# Designing a minibinder for [ribosomal protein bS18]-alanine N-acetyltransferase

Target sequence: MLQIAPLDWQPEIVVVEQQAHALAWSERLLQSCFGSGYKNWGAWVDQHLAAFLIVQEVLDEWTVMNIATAVRFQRQGVATQLIQHLQKQASQQQAIIWLEVRASNEAAIQLYLKCGFVERGKRARYYRNADDTREDAIVMSWQA

Starting binder: MPKRRKRILNYARDFFKQNPDEFLRVLPELRGSKEKIDAGDEDALDDLHYYLRRPGNQELFEAFVKFAKSQ

A model of the two together, with the target as the first chain:
Amino acid sequence: MLQIAPLDWQPEIVVVEQQAHALAWSERLLQSCFGSGYKNWGAWVDQHLAAFLIVQEVLDEWTVMNIATAVRFQRQGVATQLIQHLQKQASQQQAIIWLEVRASNEAAIQLYLKCGFVERGKRARYYRNADDTREDAIVMSWQA
Amino acid sequence: MPKRRKRILNYARDFFKQNPDEFLRVLPELRGSKEKIDAGDEDALDDLHYYLRRPGNQELFEAFVKFAKSQ
Repeated sequence: MLQIAPLDWQPEIVVVEQQAHALAWSERLLQSCFGSGYKNWGAWVDQHLAAFLIVQEVLDEWTVMNIATAVRFQRQGVATQLIQHLQKQASQQQAIIWLEVRASNEAAIQLYLKCGFVERGKRARYYRNADDTREDAIVMSWQA
Repeated sequence: MPKRRKRILNYARDFFKQNPDEFLRVLPELRGSKEKIDAGDEDALDDLHYYLRRPGNQELFEAFVKFAKSQ
């Protein structure tokens, strides 16, 4: 059974990050997101961290900074459940959720659209690719 | 641009107005110019706000959040 709860720093976060992203954040960068102004969530299956969500909070605007799902648990609705959990929290606090996603990441864009996110704009050449080219970010938001 | 977002971008500008030594330090790293930031150019303010929120800028980010809450 999947359990979602507040996430404190733990080393398994690095493992999940590396499984989820080709250009993974460093441990130091991940650790820097566990201080004031962040409200992070984990999804566990039994005692294993299946996915995490890094969220910055500035007043009533919440920004999804990172979402990662361990390879074993990918494409099983875990990321959707984390986003829906965040949407429930945001509704209770009347917050707007913002995020950026690679323009080429069609699967993630469709997931956010199905969750009710709306495209708001683009950030030109925001993401670096492995070959040093850049691609746009799609900016999306959600509000109850 | 949602009204809430524009307000937070303006808070980023106001934060640096009250912290001019920090502004001078970060200005070379910004894509926008001081002139565009002062004029309220939305792309320049968005760049400024994005700089404040970058992972690894924890101390600066915490100061900004505290400033924004006090407004």

Every structure and binding outcome here is a computed prediction, with no measured affinity behind it.

## Trial 1

Do serine in place of Pro2 and lysine in place of Arg4 loosen the binder's hold?

Prediction: No, the hold is about the same, and neither mutation is kept. Near the binder's N-terminus, Ser2 loses proline's contact with target Trp98. Lys4, still positive, keeps the salt bridge to target Asp60 but leaves Ile96 and the Gln94 backbone, suggesting those contacts matter little.

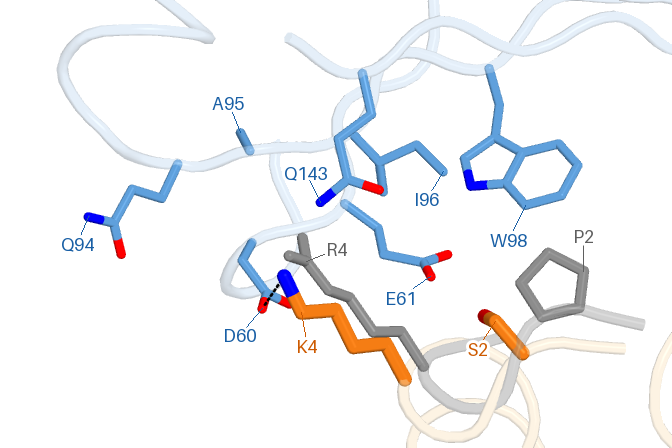
Lysine in place of Arg4 and serine in place of Pro2 near target Asp60, Ile96 and Trp98, with old side chains gray, new ones orange and target residues blue. In every panel, a dashed line is a polar contact in that particular model; the text goes by what most predictions agree on, which may be fewer bonds.

## Trial 2

Does the variant with lysine in place of Arg53 and glutamine in place of Pro55 lose affinity?

Prediction: Yes, a great deal, and it cannot be placed reliably on the target. Arg53 originally meets target Gln56, while the loop residue Pro55 nestles against target Trp25, Leu29, Cys33 and Met65. Polar glutamine probably suits that hydrophobic patch poorly, though either mutation could be responsible.

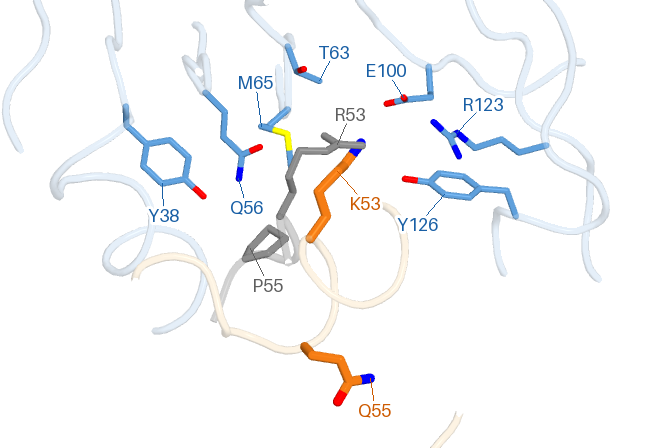
Lysine in place of Arg53 and glutamine in place of Pro55, overlaid on the earlier pose near target Gln56 and Met65.

## Trial 3

Is binding worse with glutamine in place of Arg4 and glutamate in place of Pro55?

Prediction: Yes, far worse. Gln4 loses the salt bridge to target Asp60. Glu55 retains only Leu29 of the target's hydrophobic patch, and neighboring binder residues lose hydrogen bonds. Putting a charge against nonpolar side chains is a likely cost.

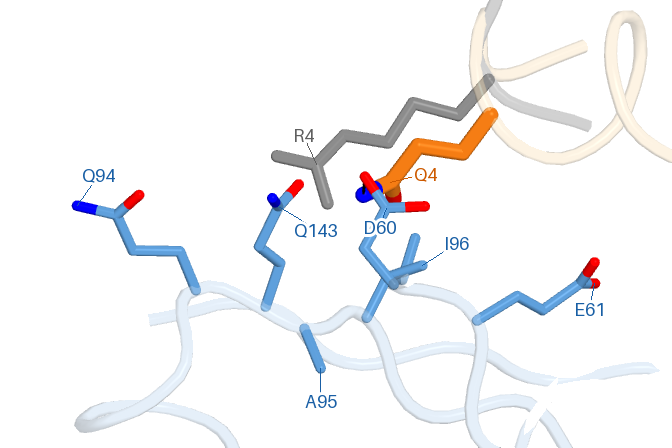
Glutamine in place of Arg4, near target Asp60 and Ile96.

## Trial 4

Do serine in place of Arg5 and proline in place of Ile8 strengthen or weaken the complex?

Prediction: They weaken it. In the binder's first helix, Ser5 gives up arginine's salt bridge to target Glu61 and its contact with Trp98. Pro8 still reaches target Val58 but may distort the helix.

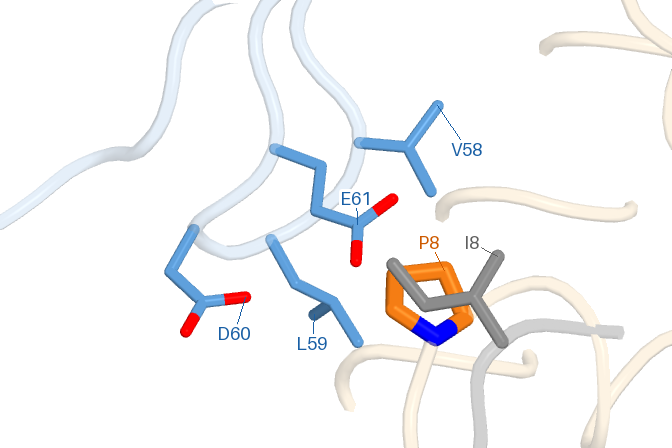
Proline in place of Ile8, near target Val58, Leu59 and Glu61.

## Trial 5

Do glutamate in place of Arg4 and tyrosine in place of Arg5 reduce the binder's hold?

Prediction: Yes, the hold is reduced. Tyr5 still touches target Trp98 and adds a hydrogen bond to Arg123, but the salt bridges to target Asp60 and Glu61 both disappear. This acidic stretch may also repel the binder's Glu4.

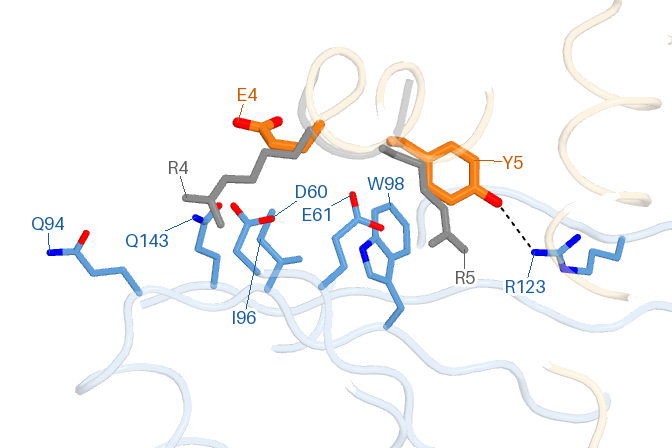
Glutamate in place of Arg4 and tyrosine in place of Arg5, near target Asp60, Glu61 and Trp98.

## Trial 6

Does affinity fall with tyrosine in place of Asp46 and lysine in place of Arg53?

Prediction: No, it is roughly preserved, and the starting design stays. In the fourth helix, Tyr46 trades a salt bridge with target Arg123 for packing there and a hydrogen bond to Glu100. Lys53 keeps target Gln56 and adds Thr63. Its tolerance here points to Gln55 as the problem in trial 2.

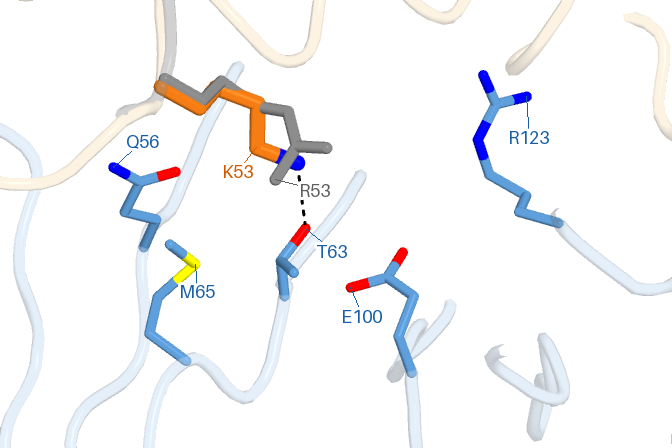
Lysine in place of Arg53, near target Gln56 and Thr63.

## Trial 7

Is binding worse with alanine in place of Asp46 and glutamine in place of Phe61?

Prediction: Yes, far worse, with no dependable binding arrangement. Phe61, in the fifth helix, normally lies against target Gly37, Tyr38, Gln56 and Val58. Since Asp46 was replaceable in trial 6, losing this broad aromatic contact is the likelier cause.

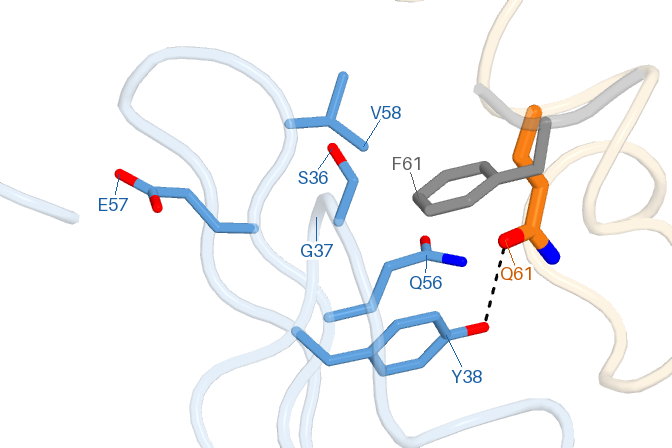
Glutamine in place of Phe61, near target Gly37, Tyr38, Gln56 and Val58.

## Trial 8

Do histidine in place of Ile8 and tryptophan in place of Pro55 strengthen or weaken the complex?

Prediction: They weaken it. His8 keeps isoleucine's contacts and adds a hydrogen bond to target Asp60, but Trp55 finds no lasting partner. The target's hydrophobic patch seems to need proline's compact shape as well as its nonpolar character.

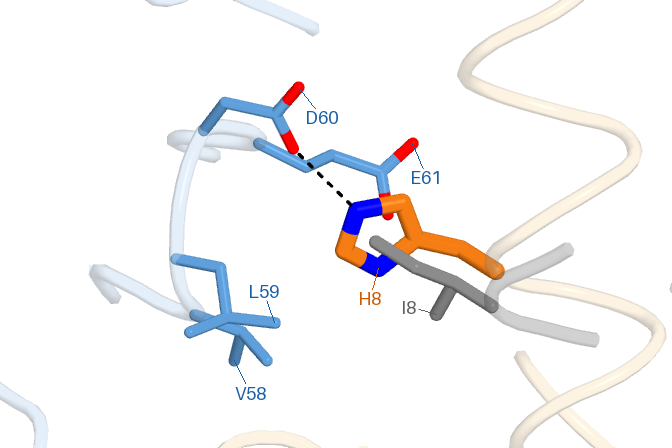
Histidine in place of Ile8, near target Val58, Asp60 and Glu61.

## Trial 9

Do phenylalanine in place of Ile8 and tyrosine in place of Phe61 loosen the hold?

Prediction: Yes, greatly, and the binder's placement becomes uncertain. Both original residues touch target Val58, so an added ring and hydroxyl may crowd that area. The two effects cannot be separated.

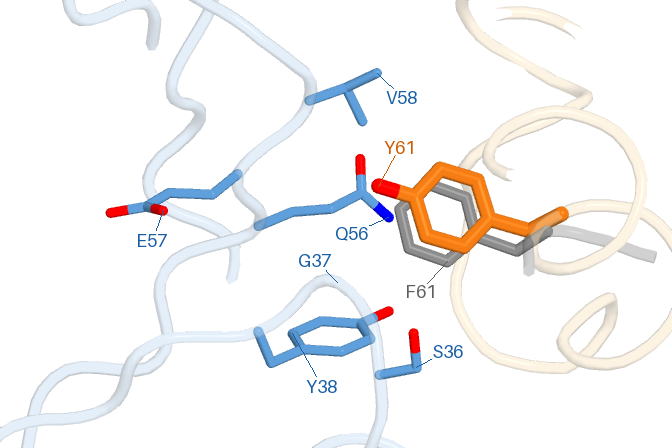
Tyrosine in place of Phe61, near target Gly37, Tyr38 and Val58.

## Trial 10

Does the variant with serine in place of both Arg4 and Gln58 lose affinity?

Prediction: No, it gains affinity and becomes the best design so far. Ser4 exchanges the salt bridge with target Asp60 for a hydrogen bond to Glu61. Ser58, in the fifth helix, bonds to the backbone of target Ser32 instead of Ser36. Short polar side chains may fit these sites better, though neither is tested alone.

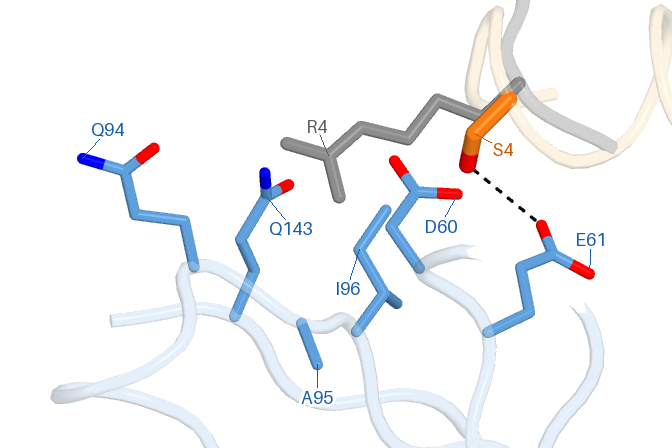
Serine in place of Arg4, near target Asp60 and Glu61.

## Trial 11

With arginine in place of Lys36 and histidine in place of Tyr50, is binding worse than in the best design so far?

Prediction: No, it is about the same, so neither mutation is kept. Binder position 36 stays clear of the target. His50, another polar ring, preserves the packing and hydrogen bond with target Tyr126 and also touches Arg123.

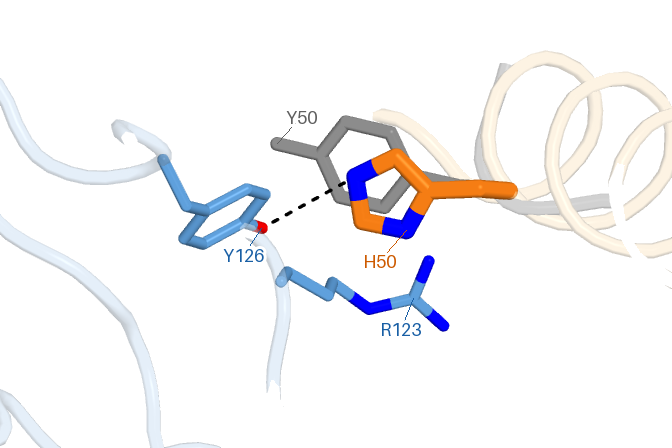
Histidine in place of Tyr50, near target Arg123 and Tyr126.

## Trial 12

Do alanine in place of Lys17 and glutamine in place of Glu62 strengthen or weaken the complex?

Prediction: They do neither, and both are dropped. Binder position 17 has no lasting target contact either way. Gln62 touches target Ser36 as glutamate does, so the charge seems unnecessary.

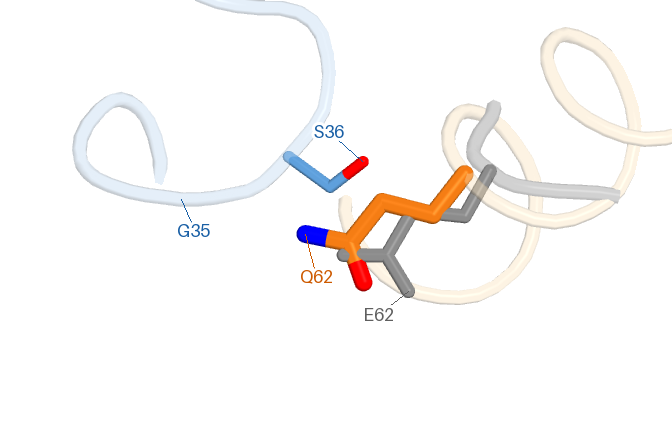
Glutamine in place of Glu62, near target Gly35 and Ser36.

## Trial 13

Do valine in place of Ile8 and glutamine in place of Lys34 reduce the binder's hold?

Prediction: No, the hold becomes firmer, and both mutations are carried forward. Val8 keeps target Val58 and Glu61 while releasing Leu59, and binder Glu62 regains a hydrogen bond to the target's Ser36 backbone. Smaller valine may let the binder settle better, though Gln34, which makes no lasting target contact, could contribute.

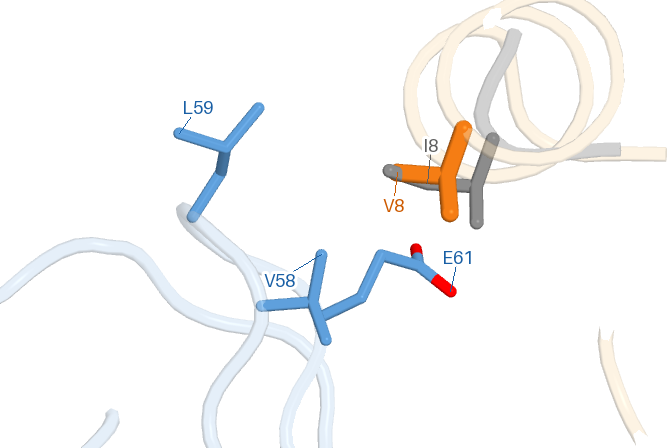
Valine in place of Ile8, near target Val58, Leu59 and Glu61.

## Trial 14

Does affinity fall with glycine in place of Pro2 and phenylalanine in place of Val8?

Prediction: Yes, sharply, and no reliable complex emerges. Glycine removes the ring that rests on target Ile96 and Trp98. However, Pro2 was replaceable in trial 1 and Phe8 also featured in trial 9, making bulk beside target Val58 the stronger suspect.

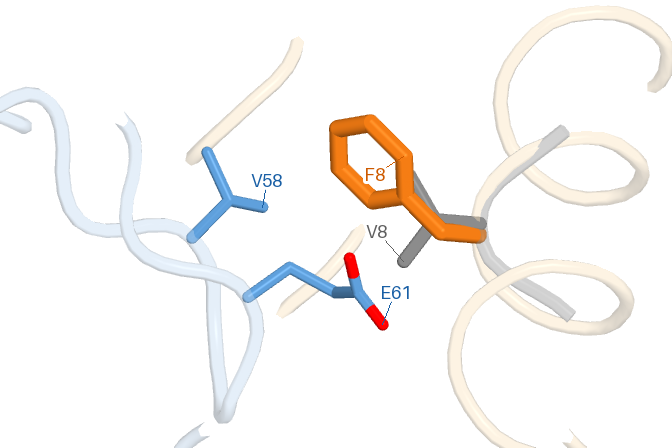
Phenylalanine in place of Val8, near target Val58 and Glu61.

## Trial 15

Is binding worse with tryptophan in place of Val8 and phenylalanine in place of Asp46?

Prediction: Yes, far worse. Phe46 touches target Arg123 without aspartate's salt bridge. Trp8 adds hydrogen bonds to target Asp60 and Glu61, but binder Ser4 and Arg5 lose theirs to Glu61. The large ring may push the first helix out of position.

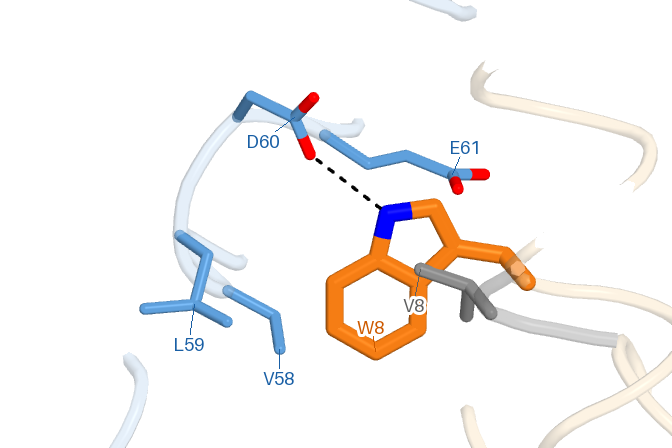
Tryptophan in place of Val8, near target Val58, Asp60 and Glu61.

## Trial 16

Do leucine in place of Asp38 and lysine in place of Tyr51 strengthen or weaken the complex?

Prediction: They strengthen it, and both are kept. Neither position, in the third and fourth helices, touches the target consistently before or after. Binder Arg53 gains a hydrogen bond to target Gln56, but the contacts do not clearly explain the improvement.

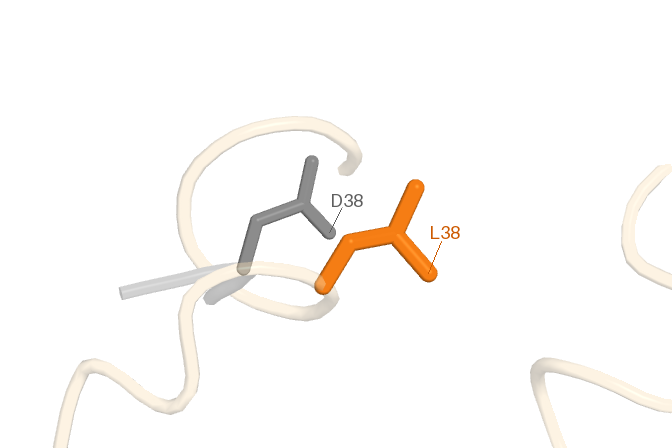
Leucine in place of Asp38, with no target residue close enough to draw.

## What the predictions favor

The best design overall combines the mutations of trials 10, 13 and 16 and is predicted to bind far better than the start.

Final binder: MPKSRKRVLNYARDFFKQNPDEFLRVLPELRGSQEKILAGDEDALDDLHYKLRRPGNSELFEAFVKFAKSQ

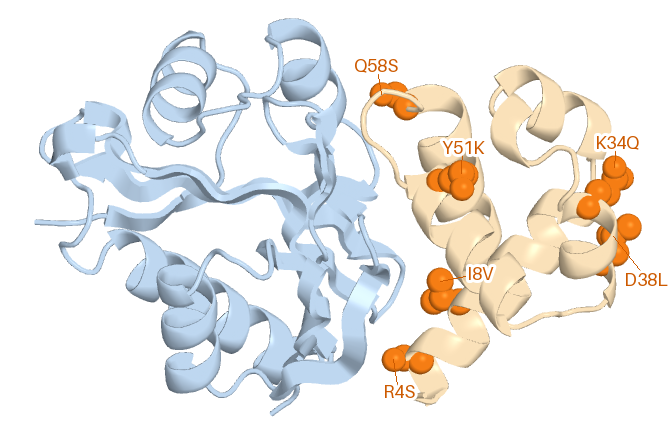
The final complex, with the target pale blue, the binder pale orange and mutated side chains as orange spheres.

Because mutations come in pairs, individual preferences are inferences. The predictions favor compact, nonpolar Pro55 against target Trp25, Leu29, Cys33 and Met65, and aromatic Phe61 against target Gly37, Tyr38, Gln56 and Val58. Along the target's Val58–Glu61 stretch, they favor small, hydrophobic Val8 and positive Arg5. Serines at binder positions 4 and 58 supply hydrogen bonds, while positions 46, 50, 53 and 62 tolerate some variation.

The predictions argue against polar or bulky residues at binder position 55, glutamine or tyrosine at 61, proline or aromatic rings at 8, and giving up Arg5's salt bridge.